# Antibody replacements at the surface of a bacterial carrier domain

The binder covers a patch of helices and loops on a bacterial carrier domain-containing protein, where leucine, isoleucine and proline side chains lie among acidic and polar ones. It is an antibody Fv with a heavy chain (HC) and a light chain (LC). Every structure and binding outcome here comes from prediction, not measurement.

Target sequence: MRILEELEKVLLAEIAVGLGKTSLEPDEDLLEQGIIDSLGLMKLIAFMEKTFDIKIIDEEIIPENFQCLNSMVKLVEQQMQNQAV

Starting design: VH: EVQLQESGPSLVKPSQTLSLTCSVTGDSITSGIWSWIRKFPGNKLEYMGYIFLGEIARYHPSLKSRISITRDTSKNQYYLQLNSVTTEDTATYYCARGRGRYWGQGTSVTVSS VL: DIVLTQSPATLSVTPGDSVSLSCRASQSIDRRLHWYQQKSHESPRLLIKYASTLESGIPSRFSGSGSGTDFTLSINSVETEDFGMYFCQQSKRFPYTFGGGTKLEIK

A model of the two together, with the target as the first chain:
Amino acid sequence: MRILEELEKVLLAEIAVGLGKTSLEPDEDLLEQGIIDSLGLMKLIAFMEKTFDIKIIDEEIIPENFQCLNSMVKLVEQQMQNQAV
Amino acid sequence: EVQLQESGPSLVKPSQTLSLTCSVTGDSITSGIWSWIRKFPGNKLEYMGYIFLGEIARYHPSLKSRISITRDTSKNQYYLQLNSVTTEDTATYYCARGRGRYWGQGTSVTVSS
Amino acid sequence: DIVLTQSPATLSVTPGDSVSLSCRASQSIDRRLHWYQQKSHESPRLLIKYASTLESGIPSRFSGSGSGTDFTLSINSVETEDFGMYFCQQSKRFPYTFGGGTKLEIK
Repeated sequence: MRILEELEKVLLAEIAVGLGKTSLEPDEDLLEQGIIDSLGLMKLIAFMEKTFDIKIIDEEIIPENFQCLNSMVKLVEQQMQNQAV
Repeated sequence: EVQLQESGPSLVKPSQTLSLTCSVTGDSITSGIWSWIRKFPGNKLEYMGYIFLGEIARYHPSLKSRISITRDTSKNQYYLQLNSVTTEDTATYYCARGRGRYWGQGTSVTVSS
Repeated sequence: DIVLTQSPATLSVTPGDSVSLSCRASQSIDRRLHWYQQKSHESPRLLIKYASTLESGIPSRFSGSGSGTDFTLSINSVETEDFGMYFCQQSKRFPYTFGGGTKLEIK
């Protein structure tokens, strides 16, 4: 399972509807563009938790973790690693 | 086009509460990061805090005991409240989108007897 | 807190000169360093984001470089409209912090 590809798909299909893009640059700042609102973040977290079998706690809901695709990938990887043992 | 405008008093007495409003047009405050930043005499900038996605506020540790950032989504406004001010809080206060991508015009606040 | 140290504090130049402004971070901030210009009686304006990416609408005579702890803003052939204050800001770790500024002034 490629984390980056799964996150890009959900962002383009369900959260950033109407952007007219078929891909996102991994370091592109999604928060400065205003792409993610509170509803979009809730959808994204639910997708992450279900798809990768992880839990995202409130302390992890900070801008640094959702800035771009790469930041989200790191968050998912860290939670998968921390919760696998 | 995103526009931000600060409003509030220009003079506040020591020990009182400073209350400022940021009025936003061209974007929803429920998306992204919305900041309060101040510039002291002598050109020192301080990032005071933010509200993230219109829900989650975070504050500079030095201000945490006396700062509050809130919002009213129906007015597309967010607010700064700074309690127990001293003359050290004299500054120009800016609201900003993101961590400083777009800035309001700034409002000069003097704390004096 | 991550401290950003800007140097020099003041840089006096003649229009047409090329200049470099320095910002040094107390610990690595990767490329999460942004440059702002503030002219007298104006709000700050974003020039460079993420160390080297030019903000839309900013003249190409501005450029940024660096990563980790050492960063440079370069202005190729300074114009009269470029005089004012320049600040760097880091966005790697909250609280986000600014440098002390460099004043670019006419010689």

Numbering is sequential along each chain, not by an antibody scheme, and residues without HC or LC belong to the target. Each mutant is built on the baseline, the best design so far.

## 1. HC L to E at position 53

The thing to know about this CDR-H2 replacement is that it greatly weakens the predicted interaction. HC L53 rests against target D37, S38 and L41, while the mutant has no reliable pose. Glutamate probably sacrifices hydrophobic packing and is repelled by D37.

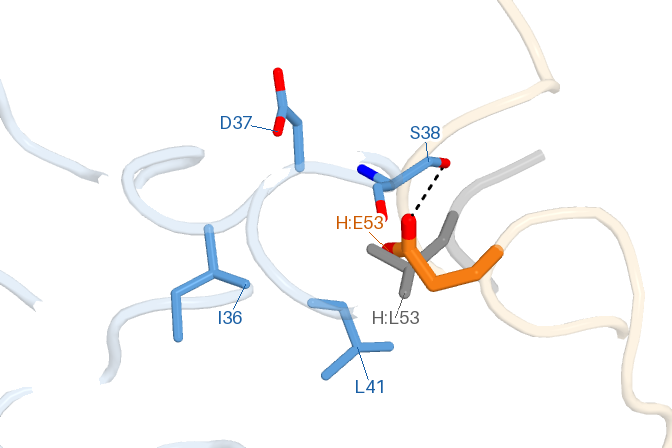
HC L to E at position 53, with the old side chain gray, the new one orange, and target I36, D37, S38 and L41 blue. Only one of the repeated predictions is pictured each time, with dashes for its possible hydrogen bonds; the text follows the consensus of the predictions, so the two can differ.

## 2. HC I to Q at position 33

Glutamine at this CDR-H1 position yields a binder predicted to grip less firmly than the baseline. HC I33 lies against target L31 and P63, and glutamine keeps only P63. A polar amide may be a poor partner for these nonpolar residues.

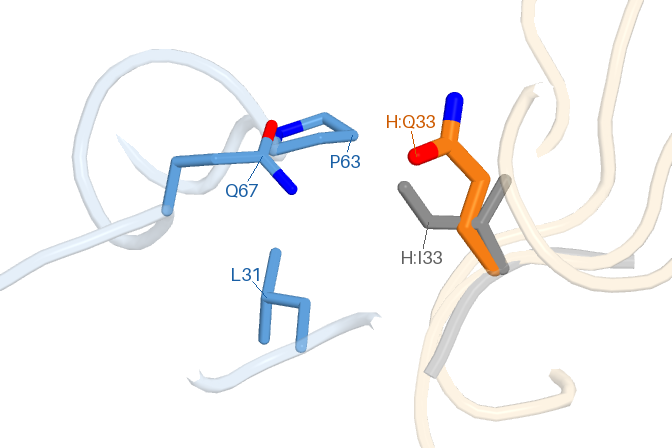
HC I to Q at position 33, with target L31, P63 and Q67.

## 3. HC R to Q at position 99 and LC F to L at position 94

Note that these replacements, in CDR-H3 and CDR-L3, are expected to strengthen the complex. The hydrogen bond from HC R99 to target Q67 gives way to faint contact with E32 and Q67. LC F94 grazes E64, whereas leucine has no lasting contact.

Elsewhere, HC R58 trades its E64 salt bridge for a hydrogen bond to the D58 backbone, and HC L53 and HC E55 gain packing against I36 and S38, respectively. HC R101 leaves E32, and LC Y50 loses its hydrogen bond to D29. Neither replacement can take sole credit, and both enter the baseline.

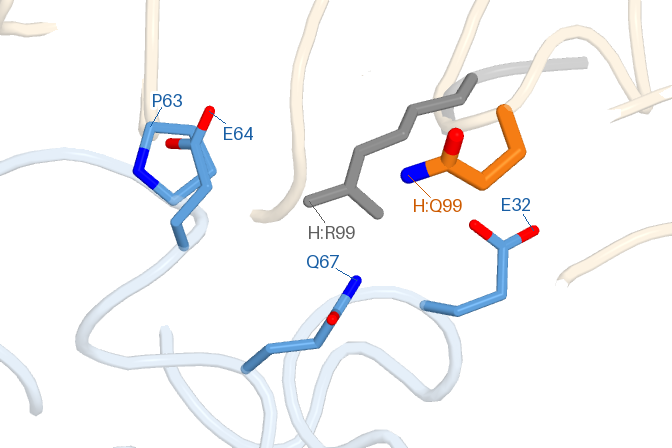
HC R to Q at position 99, with target E32, P63, E64 and Q67.

## 4. LC Y to P at position 96

Carrying proline at this CDR-L3 position, the binder forms a far weaker modelled interaction than the baseline. LC Y96 presses against target E64 and hydrogen-bonds to it, while proline holds no steady contact. Proline cannot donate that bond and may also distort the loop.

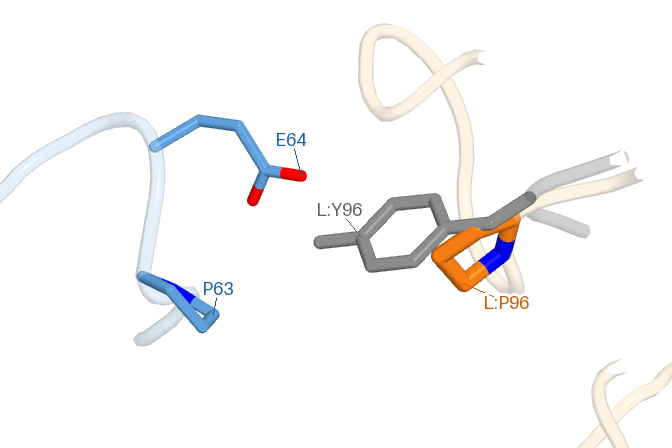
LC Y to P at position 96, with target P63 and E64.

## 5. HC R to H at position 97

The thing to know about this CDR-H3 replacement is that it leaves predicted binding about the same. HC R97 makes a salt bridge with target E32 and bonds to its backbone, and histidine does neither. Contacts from HC T30 and HC E55 to S38, and from HC S31 to D37, also disappear. The contacts do not explain why this costs so little. The baseline keeps arginine.

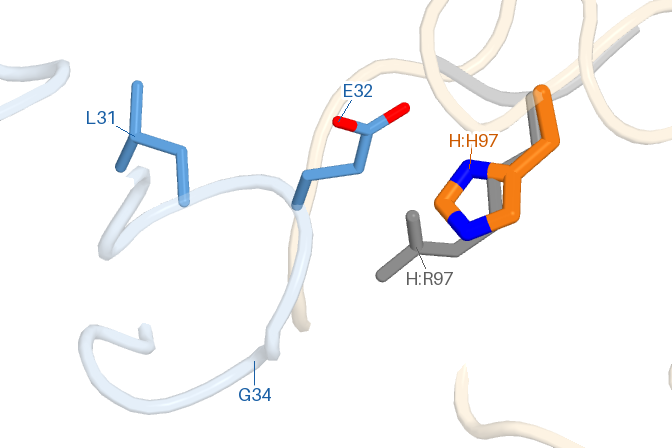
HC R to H at position 97, with target L31, E32 and G34.

## 6. HC F to Y at position 52

Tyrosine here in CDR-H2 yields a binder with a far looser predicted grip than the baseline. HC F52 nestles among target L31, I61, I62 and P63, but the mutant cannot be placed with confidence. The only addition is a hydroxyl, which suggests that this hydrophobic site lacks room or a bonding partner for it.

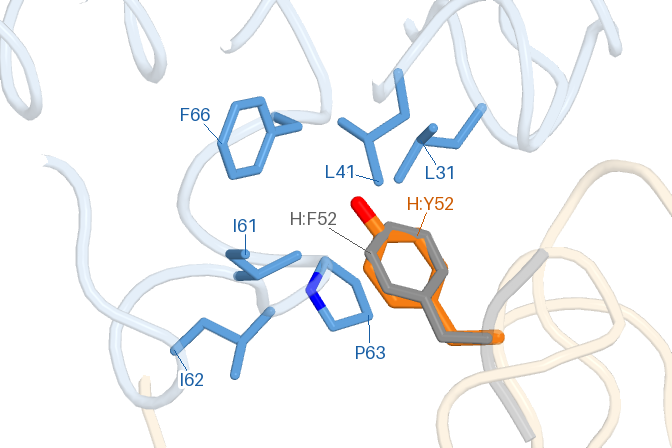
HC F to Y at position 52, with target L31, L41, I61, I62, P63 and F66.

## 7. LC K to V at position 92

This CDR-L3 replacement is expected to leave the strength of the complex essentially unchanged. Lysine and valine both only skim target E64, consistent with a peripheral position. HC R101 gains a salt bridge with E32 while HC E55 loses contact with S38. The replacement is not kept.

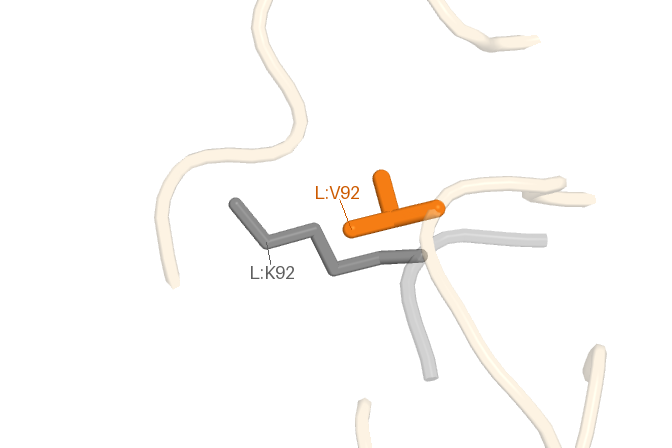
LC K to V at position 92, with no target residue near enough to draw.

## 8. HC G to V at position 32 and LC Y to T at position 96

With both replacements, the binder forms a much weaker computed interaction than the baseline. HC G32 in CDR-H1 brushes target L31 and I36, and LC Y96 bonds to E64, but the mutant has no dependable pose. Threonine is probably too short to stand in for tyrosine, although any effect of the valine cannot be separated out.

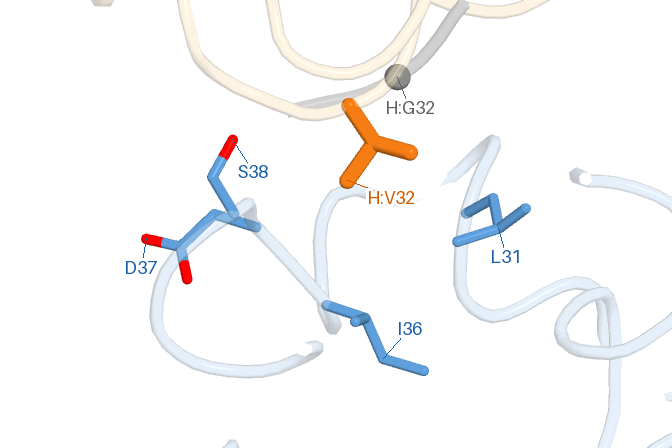
HC G to V at position 32, with target L31, I36, D37 and S38.

## 9. HC F to D at position 52

The main point about aspartate here is that it sharply weakens the predicted interaction. The ring that covers target L31, I61, I62 and P63 is gone, and no trustworthy pose emerges. A small, charged side chain would both underfill this site and be costly to bury.

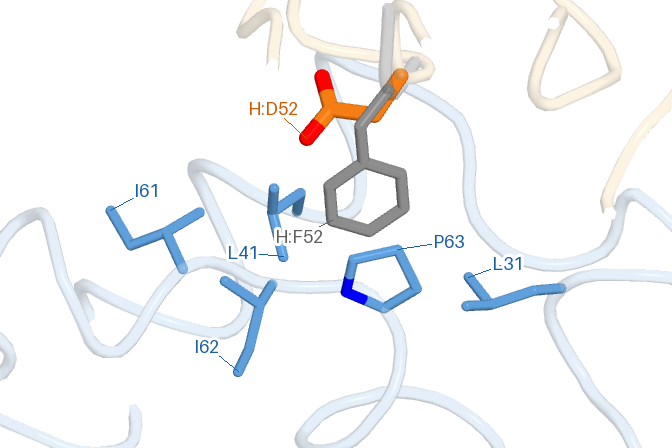
HC F to D at position 52, laid onto the baseline pose, with target L31, L41, I61, I62 and P63.

## 10. HC F to L at position 52 and HC R to L at position 58

These CDR-H2 replacements yield a binder predicted to hold far less firmly than the baseline. Its placement is uncertain. Leucine keeps HC position 52 hydrophobic but may not fill the space of the ring. At HC position 58, it cannot reproduce arginine's salt bridge with target D58 or its hydrogen bonds to the D58 and I61 backbones. Either loss could be responsible.

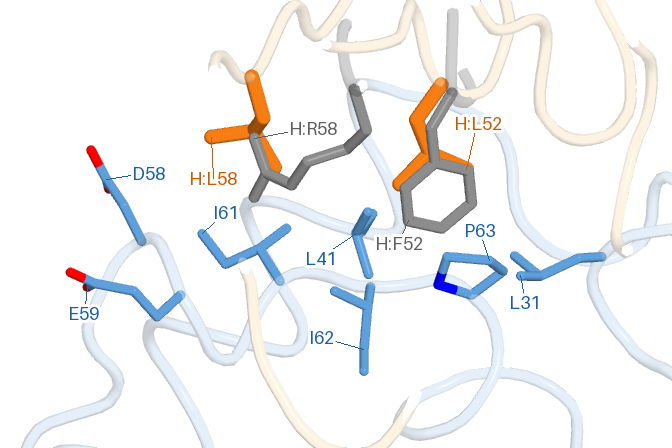
HC F to L at position 52 and R to L at position 58, with target L31, D58, I61, I62 and P63.

## 11. HC G to Q at position 32

Note that glutamine here is expected to leave the complex about as strong as before. Where glycine hardly meets the target, glutamine lies against E32 and hydrogen-bonds to the L31 and E32 backbones. HC R97 loses its own bond to the E32 backbone, which may offset the gain. Glycine stays in the baseline.

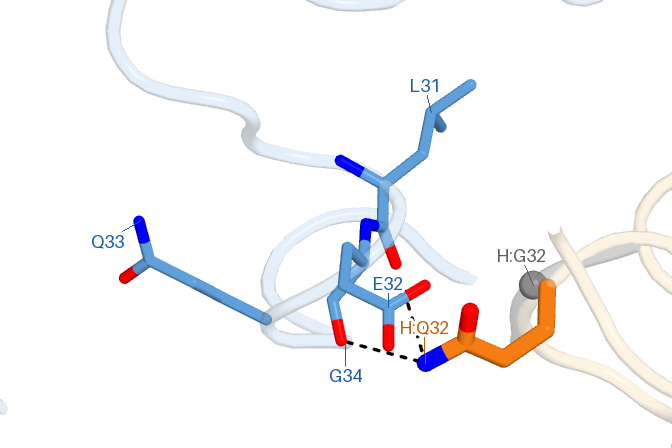
HC G to Q at position 32, with target L31, E32, Q33 and G34.

## 12. HC S to R at position 31 and LC S to D at position 91

Carrying this CDR-H1 and CDR-L3 pair, the binder forms a stronger predicted interaction than the baseline. HC S31 touches target D37, and arginine keeps that contact while also lying against G34 and bonding to its backbone. LC S91 grazes E64, whereas aspartate has no steady partner.

Elsewhere, HC I33 regains L31, HC Q99 bonds to Q67, and HC R101 forms a salt bridge with D29. Lost are the HC T30 bond to S38, the HC L53 contact with I36 and the HC R58 salt bridge with D58. Arginine plausibly suits this acidic surface, but its share is not isolated. Both replacements are carried forward.

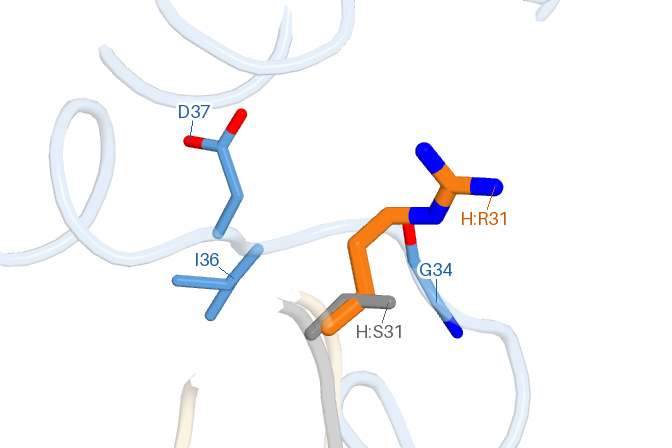
HC S to R at position 31, with target G34, I36 and D37.

## 13. HC R to N at position 31 and HC Q to Y at position 99

The thing to know about this pair is that it greatly weakens modelled binding. Neither new side chain holds onto the target, so the HC R31 contacts with G34 and D37 vanish along with the HC Q99 bond to Q67. HC R58 also loses I62, and HC R101 its D29 salt bridge. Asparagine may be too short or tyrosine too bulky, and this mutant cannot tell the two apart.

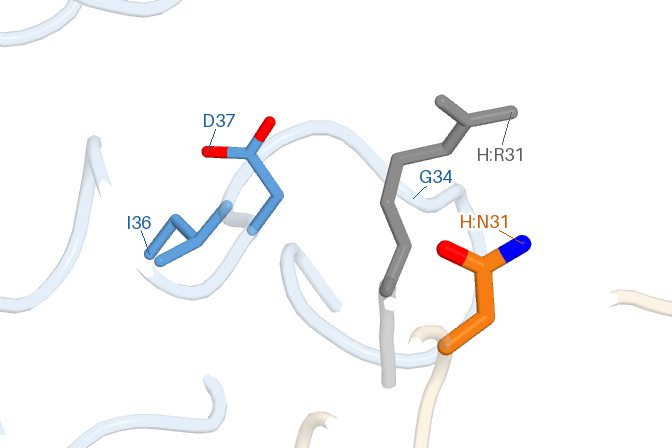
HC R to N at position 31, with target G34, I36 and D37.

## 14. HC I to V at position 33

Valine here yields a binder predicted to grip more firmly, and it becomes the baseline. It keeps target P63 and loses L31, just as glutamine does, so the contacts do not explain their opposite outcomes. A smaller side chain that remains nonpolar may simply fit better.

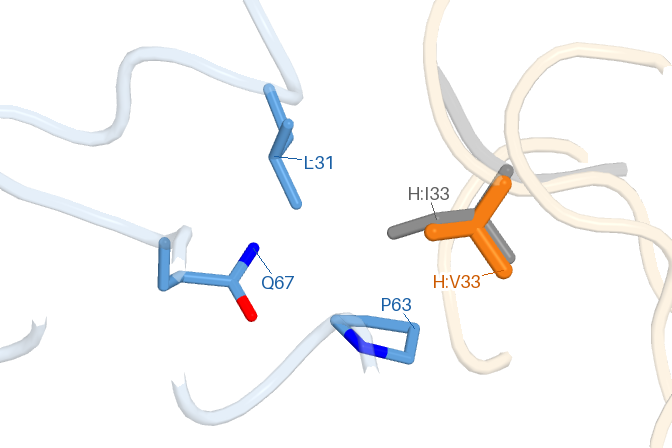
HC I to V at position 33, with target L31, P63 and Q67.

## 15. LC D to S at position 91 and LC Y to F at position 96

These replacements are expected to weaken the complex severely. LC S91 gains a hydrogen bond to target E64, which aspartate only skims, but LC F96 loses both the bond and the packing that tyrosine makes there. HC F52 also loses I61, HC Q99 its Q67 bond, and HC R101 its D29 salt bridge. Since earlier baselines tolerate LC S91, the missing tyrosine hydroxyl is the likelier cause, though it is not tested alone.

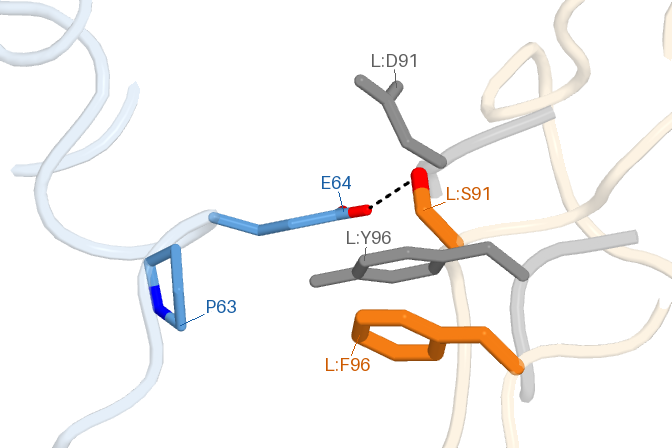
LC Y to F at position 96 and D to S at position 91, with target P63 and E64.

## The final design and what the target wants

The best design is mutant 14: VH: EVQLQESGPSLVKPSQTLSLTCSVTGDSITRGVWSWIRKFPGNKLEYMGYIFLGEIARYHPSLKSRISITRDTSKNQYYLQLNSVTTEDTATYYCARGQGRYWGQGTSVTVSS VL: DIVLTQSPATLSVTPGDSVSLSCRASQSIDRRLHWYQQKSHESPRLLIKYASTLESGIPSRFSGSGSGTDFTLSINSVETEDFGMYFCQQDKRLPYTFGGGTKLEIK

It carries HC R31, HC V33, HC Q99, LC D91 and LC L94. Its predicted binding is far better than that of the starting design, and its interface is modelled with confidence.

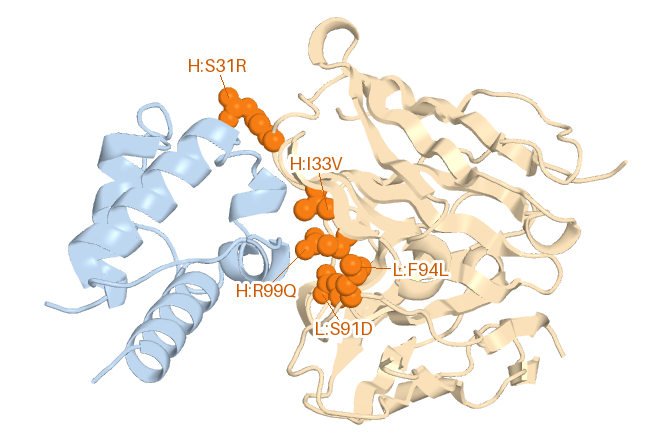
The final complex, with the target pale blue, the binder pale orange, and side chains that differ from the start as orange spheres.

The predictions favor a hydrophobic center: phenylalanine at HC position 52 against target L31 and I61 to P63, leucine at HC position 53 beside L41, and a small valine at HC position 33 on P63. Around it they favor hydrogen-bond donors, notably LC Y96 facing E64. HC R31 at G34 and D37, HC R58 along the D58 and I61 backbones, and HC Q99 at Q67 also appear useful, though the evidence comes only from paired replacements.

The predictions argue against polar or charged side chains in the center, even one added hydroxyl, and against giving up LC Y96. Extra contacts with target E32 are not enough to improve predicted binding in the mutants tried.